Shaping a nanobody against a UPF0235 protein from Hansschlegelia

A lone histidine, flanked by prolines near the N terminus, marks the site on the target, the UPF0235 protein GGR24_001845 from Hansschlegelia. Around it lie an acidic loop, arginine-bearing strands and part of a helix. The binder is a nanobody of 114 residues. All structures and binding effects described here are computed predictions, not measurements.

The target sequence is MSDDPPHPFAERDGRVRLRVRVTPRASRETAGAVAVDADGCAFVPVRLTAPPVEGAANAALAAFLARALRLRKSEVVIASGETSRQKTVEFPADSATTERLRRWLEGLG

The starting design is QVQLVESGGGLVQVGGSLRLSCVVSGSIKDLGLMGWYRQAPGKRREMVADIFVSGSTNYAGSVKGRFTISRDNAKKTSYLQMNNVKPEDTGVYYCRLEMFRSYWGQGTQVTVSS

Computed backbone of the complex, before any changes:
């Protein structure tokens, strides 16, 4: 209980910044339990069926998260890591969205 | 470098009130989940309350209805209002910030006496 894992997101300028690690060419689209990298930073591992081509994987990621969090696709932006499997995704940080994010993260596994 | 500084601890009588503060300083642009944890002598550190940037809160059952967590995002500060304190509330209270990784304050002592 005393050492809950860190959250894979933060807020800046009214937007959520969520850390994600993408595995392309997976058999199905899934999000795994929050994991921690070697630096102690949390991320959500996400498996996508899209090929490992920048535009395709990024579009698939945005669509996947938009569905999971009940956002419009246009609200989900790849803020960094466009050519990396370790990415930061941004979307609006209103109360309803952050509550859905918390519940979604708690259900991963 | 991120630093968390707690203040407001001290001696308080049973049934009394105390307000703790935690200020986050350093070169940061992001905000995160802020929380309060406590550790009594001989016990493990336990969660007391936490609060998202959005204001959504969570409380340990032992403090619900007596403690209130709040935050001022502009000042990068969280507050723990402790009302109707009990002897079991005695311990060192730690501020925690979750911003991709955990950051902890040094702790502030709260002692509840009769």
């Amino acid at each position: 209980m005393s050492d809950d894992p860190p959250h894979p997101f933060a807020e800046r300028d009214g937007r959520v910044r969520l850390r994600v690690r993408v595995t392309p060419r997976a058999s199905r689209e899934t999000a795994g339990a929050v994991a921690v990298d070697a630096d102690g930073c949390a991320f959500v591992p996400v498996r996508l069926t899209a090929p490992p081509v920048e535009g395709a994987a990024n579009a698939a990621l945005a669509a996947f998260l938009a569905r999971a969090l009940r956002l419009r696709k246009s609200e989900v932006v790849i803020a960094s890591g466009e050519t990396s499997r370790q990415k930061t995704v941004e979307f609006p940080a209103d109360s309803a969205t952050t509550e859905r994010l918390r519940r979604w993260l708690e259900g991963l596994g | 470098q991120v630093q968390l500084v707690e203040s407001g601890g001290g001696l308080v009588q049973v049934g009394g009130s105390l307000r703790l503060s935690c200020v986050v300083s350093g070169s940061i642009k992001d905000l995160g989940l802020m929380g309060w944890y406590r550790q009594a002598p001989g016990k493990r550190r336990e969660m007391v309350a936490d609060i998202f940037v959005s204001g959504s809160t969570n409380y340990a059952g032992s403090v619900k209805g007596r403690f209130t967590i709040s935050r001022d995002n502009a000042k990068k500060t969280s507050y723990l209002q402790m009302n109707n304190v009990k002897p079991e509330d005695t311990g060192v209270y730690y501020c925690r910030l979750e911003m991709f990784r955990s950051y902890w304050g040094q702790g502030t002592q709260v002692t509840v006496s009769s």

Residues are numbered sequentially along each chain, not by an antibody scheme. Initially, CDR1 meets target residues H7, A10, E11, R12 and R17, CDR2 reaches toward the helix at E99 and R102, and CDR3 lies between the N-terminal loop and D39 to A42. Each step alters the best design so far, called the incumbent.

The first step combines R96K and R101K in CDR3, and the modelled interface improves. Binder R96 gives up a hydrogen bond to the backbone of target D4, and K96 has no steady contact. K101 keeps the arginine's hydrogen bond to the backbone of target D39 and its packing on C41, while binder F52 loses contact with target F9. These contacts do not explain the gain. Both lysines carry forward.

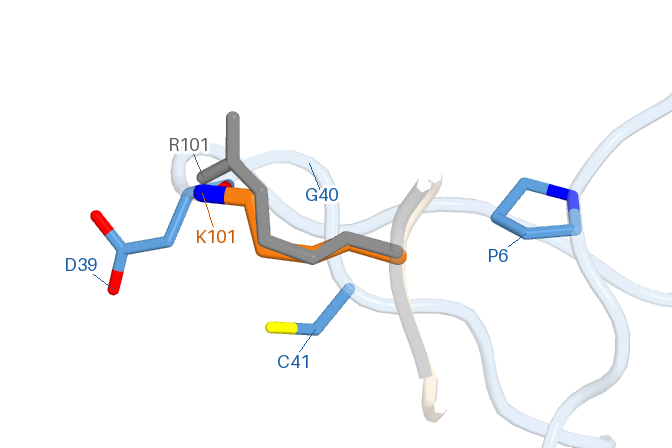
R101K beside target D39, G40 and C41, with the old side chain in gray, the new one in orange and target residues in blue. Each close-up shows one of several predicted models, with close polar atoms joined by dashes; the text follows the consensus of the predictions, so the two can differ.

With F100R in CDR3, the design is predicted to bind far worse. Binder F100 makes backbone hydrogen bonds with target H7 and A42 and packs against P8, F9, A10, R17 and R19. The variant has no reliable placement, plausibly because a positive charge replaces an aromatic ring beside two target arginines.

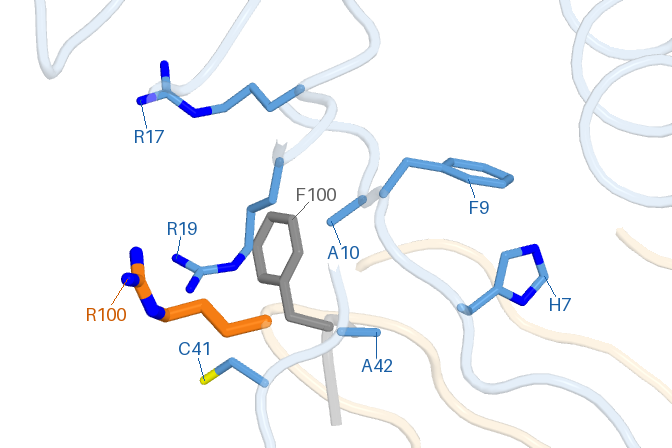
F100R among target H7, F9, A10, R17, R19 and A42.

K29T, in CDR1, makes the modelled interface deteriorate sharply. The lysine rests against target R12, whereas the threonine variant cannot be positioned with confidence. One lost contact hardly explains this, and threonine's branch next to the backbone may suit the loop poorly.

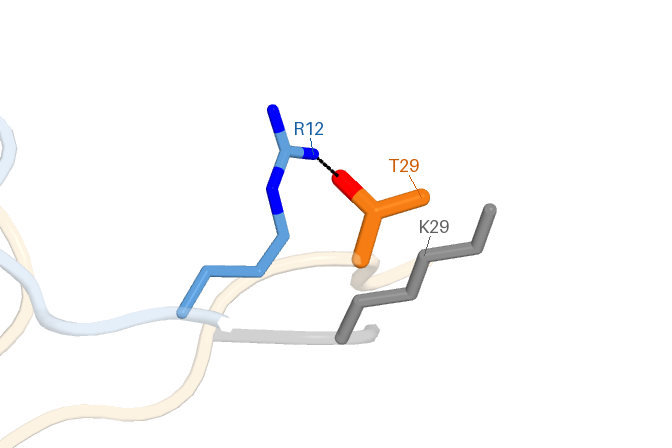
K29T beside target R12.

The next step shortens a CDR3 acid through E98D, and the design is predicted to bind better. Both residues pack on target P6 and hydrogen-bond to the backbone of H7, but aspartate also packs against H7. The shorter chain seems to fit this loop more closely, and D98 joins the incumbent.

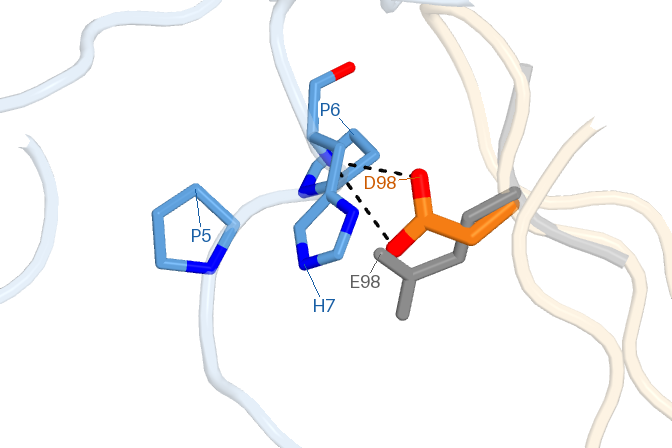
E98D against target P5, P6 and H7.

When D98E is paired with K101S, the modelled interface deteriorates greatly. Glutamate keeps the hydrogen bond to target H7 but loses the packing on P6 and H7. Serine bonds to the backbone of target G40 instead of D39 and leaves C41. Either substitution could contribute.

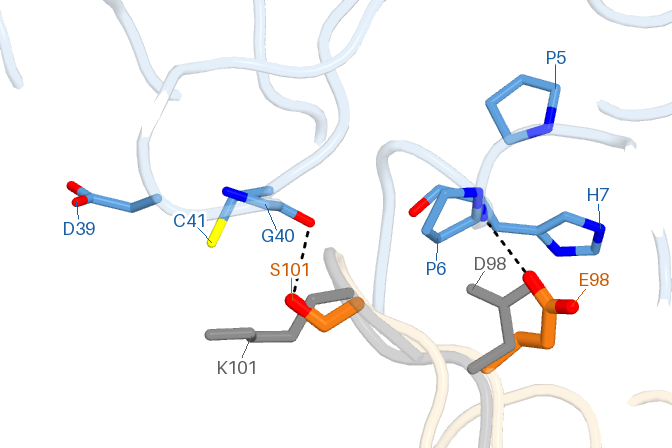
D98E and K101S with target P5 to H7 and D39 to C41.

F52L in CDR2 together with F100I gives a design predicted to bind much worse. In the incumbent, F52 lies against target R102 and F100 fills the site between P8 and R19. Without the two rings no dependable complex emerges, and their separate effects cannot be resolved here.

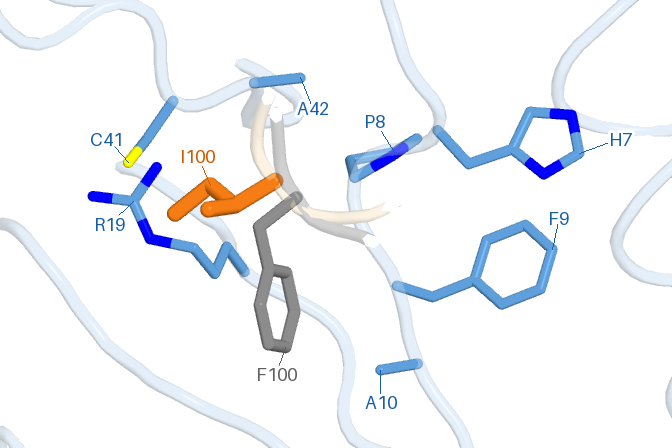
F100I laid onto the earlier design's pose, near target H7 to A10, R19 and A42.

Under S56Y, in CDR2, the modelled interface deteriorates severely. Binder S56, which bonds to target E99 in the starting design, has no steady contact in the incumbent, yet tyrosine leaves the pose uncertain. There may be too little room for a ring beside the helix.

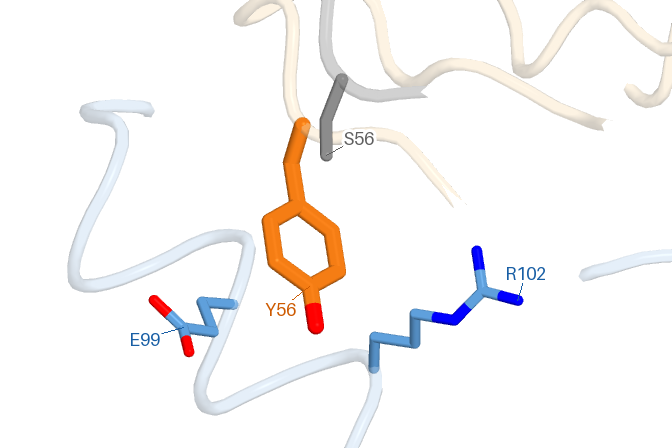
S56Y near target E99 and R102.

The substitutions D30S and V53S yield a variant predicted to bind far worse. Binder D30 forms salt bridges with target R12 and R17 and touches A10, while V53 packs on target E11. Serines supply neither the charge nor the nonpolar bulk, which may be why no convincing pose remains.

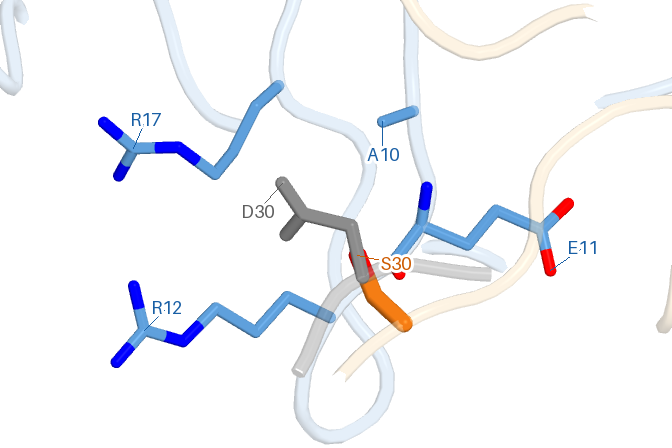
D30S beside target A10, E11, R12 and R17.

Two tyrosines enter through L31Y and K101Y, and the modelled interface deteriorates markedly. Binder position 31 retains its backbone hydrogen bond with target E11. Y101 packs on target G40 and C41 but lacks lysine's bond to D39, and the nanobody shifts. Added bulk at either position, or the lost charge, could be responsible.

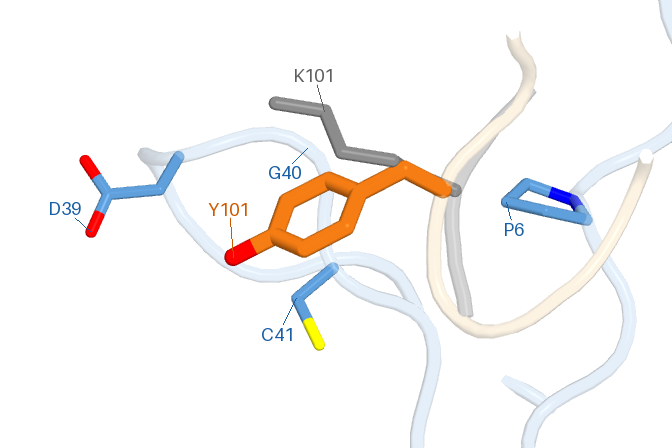
K101Y beside target D39, G40 and C41.

F100L alone is predicted to bind much worse. The packing of binder F100 on target P8 to A10, R17 and R19 gives way to an unresolved pose. Since leucine is also hydrophobic, the site appears to need a broad, flat ring, a shape that stacks well against proline and arginine.

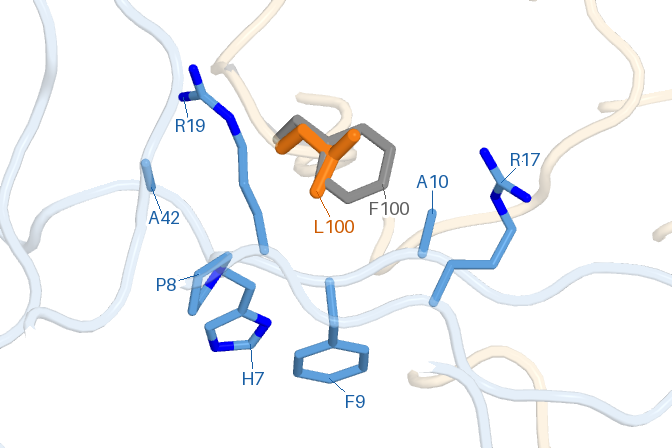
F100L among target H7 to A10, R17, R19 and A42.

A large deterioration of the modelled interface follows D30T. Threonine cannot replace the aspartate's salt bridges to target R12 and R17, and the variant finds no trustworthy position. Both neutral replacements tried here are consistent with a need for negative charge.

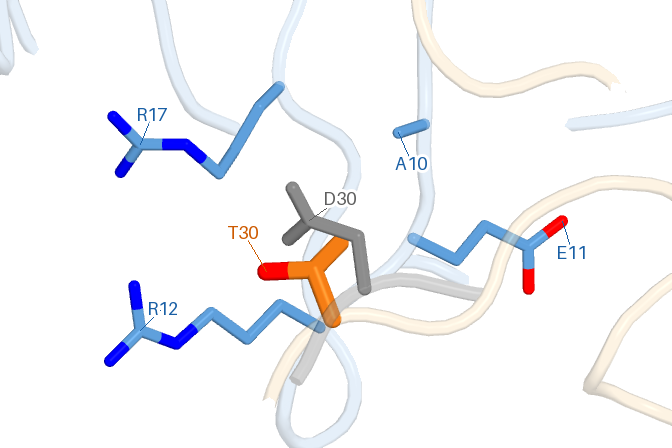
D30T near target A10, R12 and R17.

F100Y leaves the modelled interface essentially unchanged. Tyrosine reproduces the backbone bonds to target H7 and A42 and all of phenylalanine's packing, although binder D30 loses its salt bridge with target R17. The ring seems to be what matters, and the incumbent keeps F100.

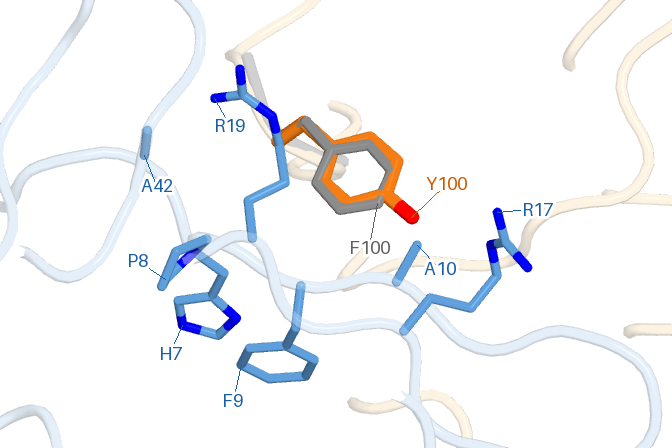
F100Y among target H7 to A10, R17, R19 and A42.

Tested by itself, V53S is predicted to bind far worse. Serine trades valine's packing on target E11 for a hydrogen bond, and binder F100 gains contact with target C41. An exposed hydrogen bond competes with water and probably repays little of the lost packing. This substitution could suffice to explain the earlier result with D30S.

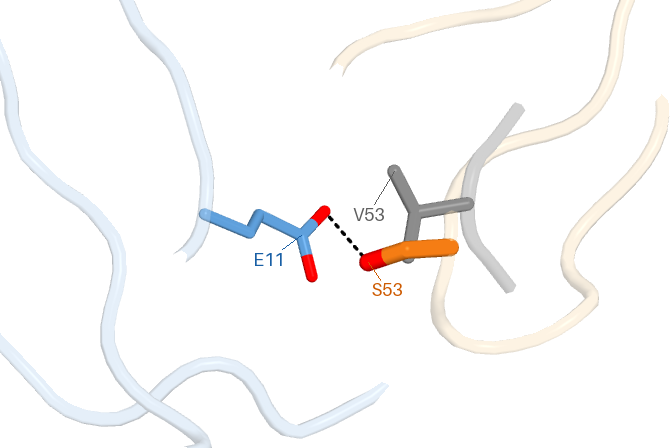
V53S beside target E11.

With K29S and F52M together, the modelled interface improves. Binder S29 hydrogen-bonds to target R12, removing a positive charge from its vicinity without threonine's branch. Flexible M52 keeps the contact with target R102 and adds T98. Binder L33 now also touches target R102, and S56 regains its bond to target E99. Neither substitution can be credited alone, and both are retained.

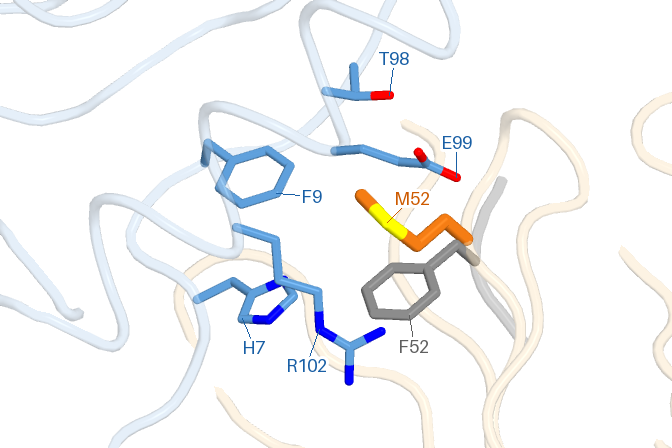
F52M near target H7, F9, T98, E99 and R102.

The CDR3 substitution S102R produces a design predicted to bind better. Serine only grazes target P6, whereas arginine packs on it and hydrogen-bonds to the backbones of D4 and P5. Its length and charge probably suit this acidic, proline-rich loop. Binder S29 also gains packing on target R12, and the variant becomes the incumbent.

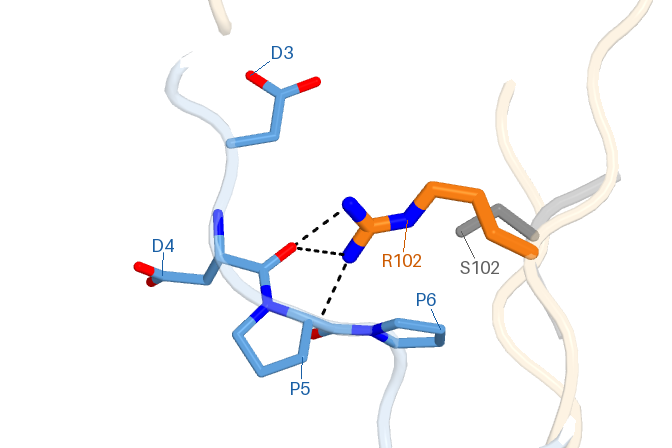
Binder S102R against target D3, D4, P5 and P6.

D98E returns on its own, and the modelled interface deteriorates. Glutamate holds target P6 and the backbone bond to H7 but no longer packs on H7, and binder S29 loses its packing on target R12. This mirrors E98D and supports a preference for the shorter acid.

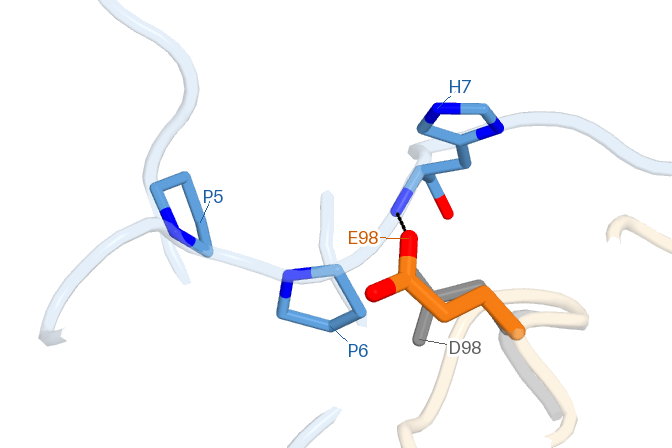
D98E against target P5, P6 and H7.

L33P, in CDR1, is predicted to bind much worse. Leucine spans target H7 and R102, while proline reaches only H7. Binder M52 loses target T98, although F100 gains C41. Proline's short reach and constrained backbone may loosen the contact with the helix.

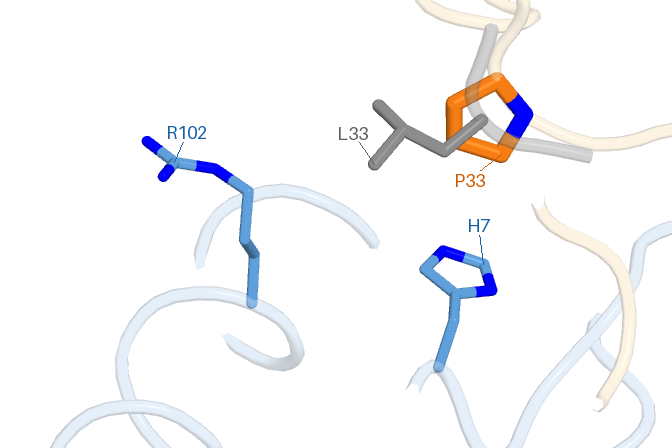
L33P near target H7 and R102.

Combining S54G in CDR2 with R102S makes the modelled interface deteriorate steeply. Glycine all but loses the serine's contact with target S95. Binder S102 forfeits the bonds to target D4 and P5 and scarcely reaches P6, and D98 loses its bond to target H7. Undoing S102R probably costs something, and glycine's flexibility may add to it.

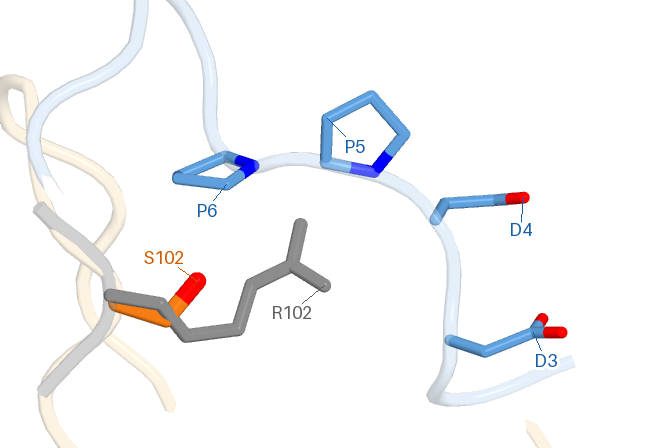
Binder R102S beside target D3, D4, P5 and P6.

The pair D98N and R102D is predicted to bind far worse. Asparagine preserves the aspartate's contacts with target P6 and H7. Binder D102 still touches P6 but cannot donate hydrogen bonds to target D4 and P5, and S29 loses packing on target R12. Repulsion from the acidic loop is a plausible cause, though the lost charge at position 98 may also matter.

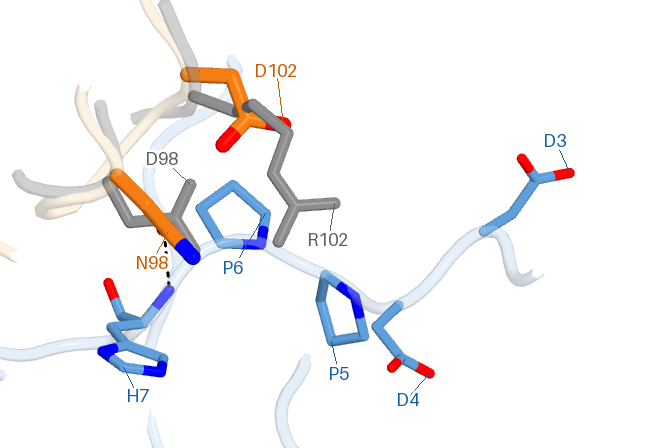
Binder D98N and R102D along target D3 to H7.

The best design is therefore the incumbent established by S102R. It carries K29S, F52M, R96K, E98D, R101K and S102R, has a confidently modelled interface and is predicted to bind far better than the start.

Its sequence is QVQLVESGGGLVQVGGSLRLSCVVSGSISDLGLMGWYRQAPGKRREMVADIMVSGSTNYAGSVKGRFTISRDNAKKTSYLQMNNVKPEDTGVYYCKLDMFKRYWGQGTQVTVSS

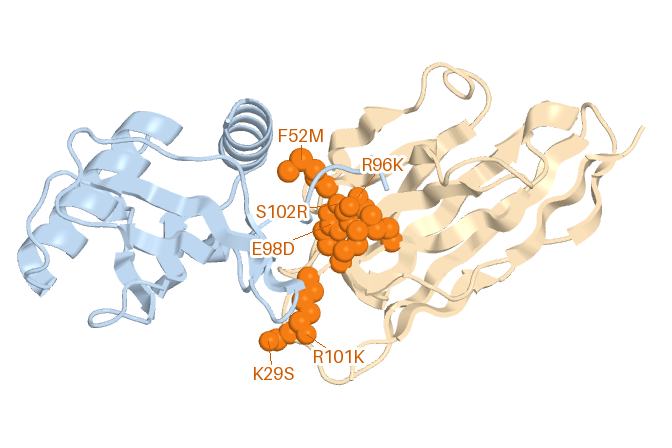
The final complex, with the target in pale blue, the binder in pale orange and side chains that differ from the start as orange spheres.

The predictions favor an aromatic ring at binder position 100, either phenylalanine or tyrosine, against target P8 to A10, R17 and R19, and aspartate at 30 facing target R12 and R17. Along the target's N-terminal loop they favor aspartate at binder position 98 and arginine at 102, with lysine at 101 reaching target D39. Nonpolar packing is preferred from binder V53 on target E11 and from L33 on target H7 and R102. Binder S29 and M52 are favored as a pair, and in the final model D50 forms a salt bridge with target R102.

The predictions disfavor arginine or aliphatic residues at binder position 100, threonine at 29 or 30, proline at 33, serine at 53, tyrosine at 56 and glutamate at 98. Replacing binder K101 or R102 also fares poorly, though the evidence there comes mostly from paired substitutions.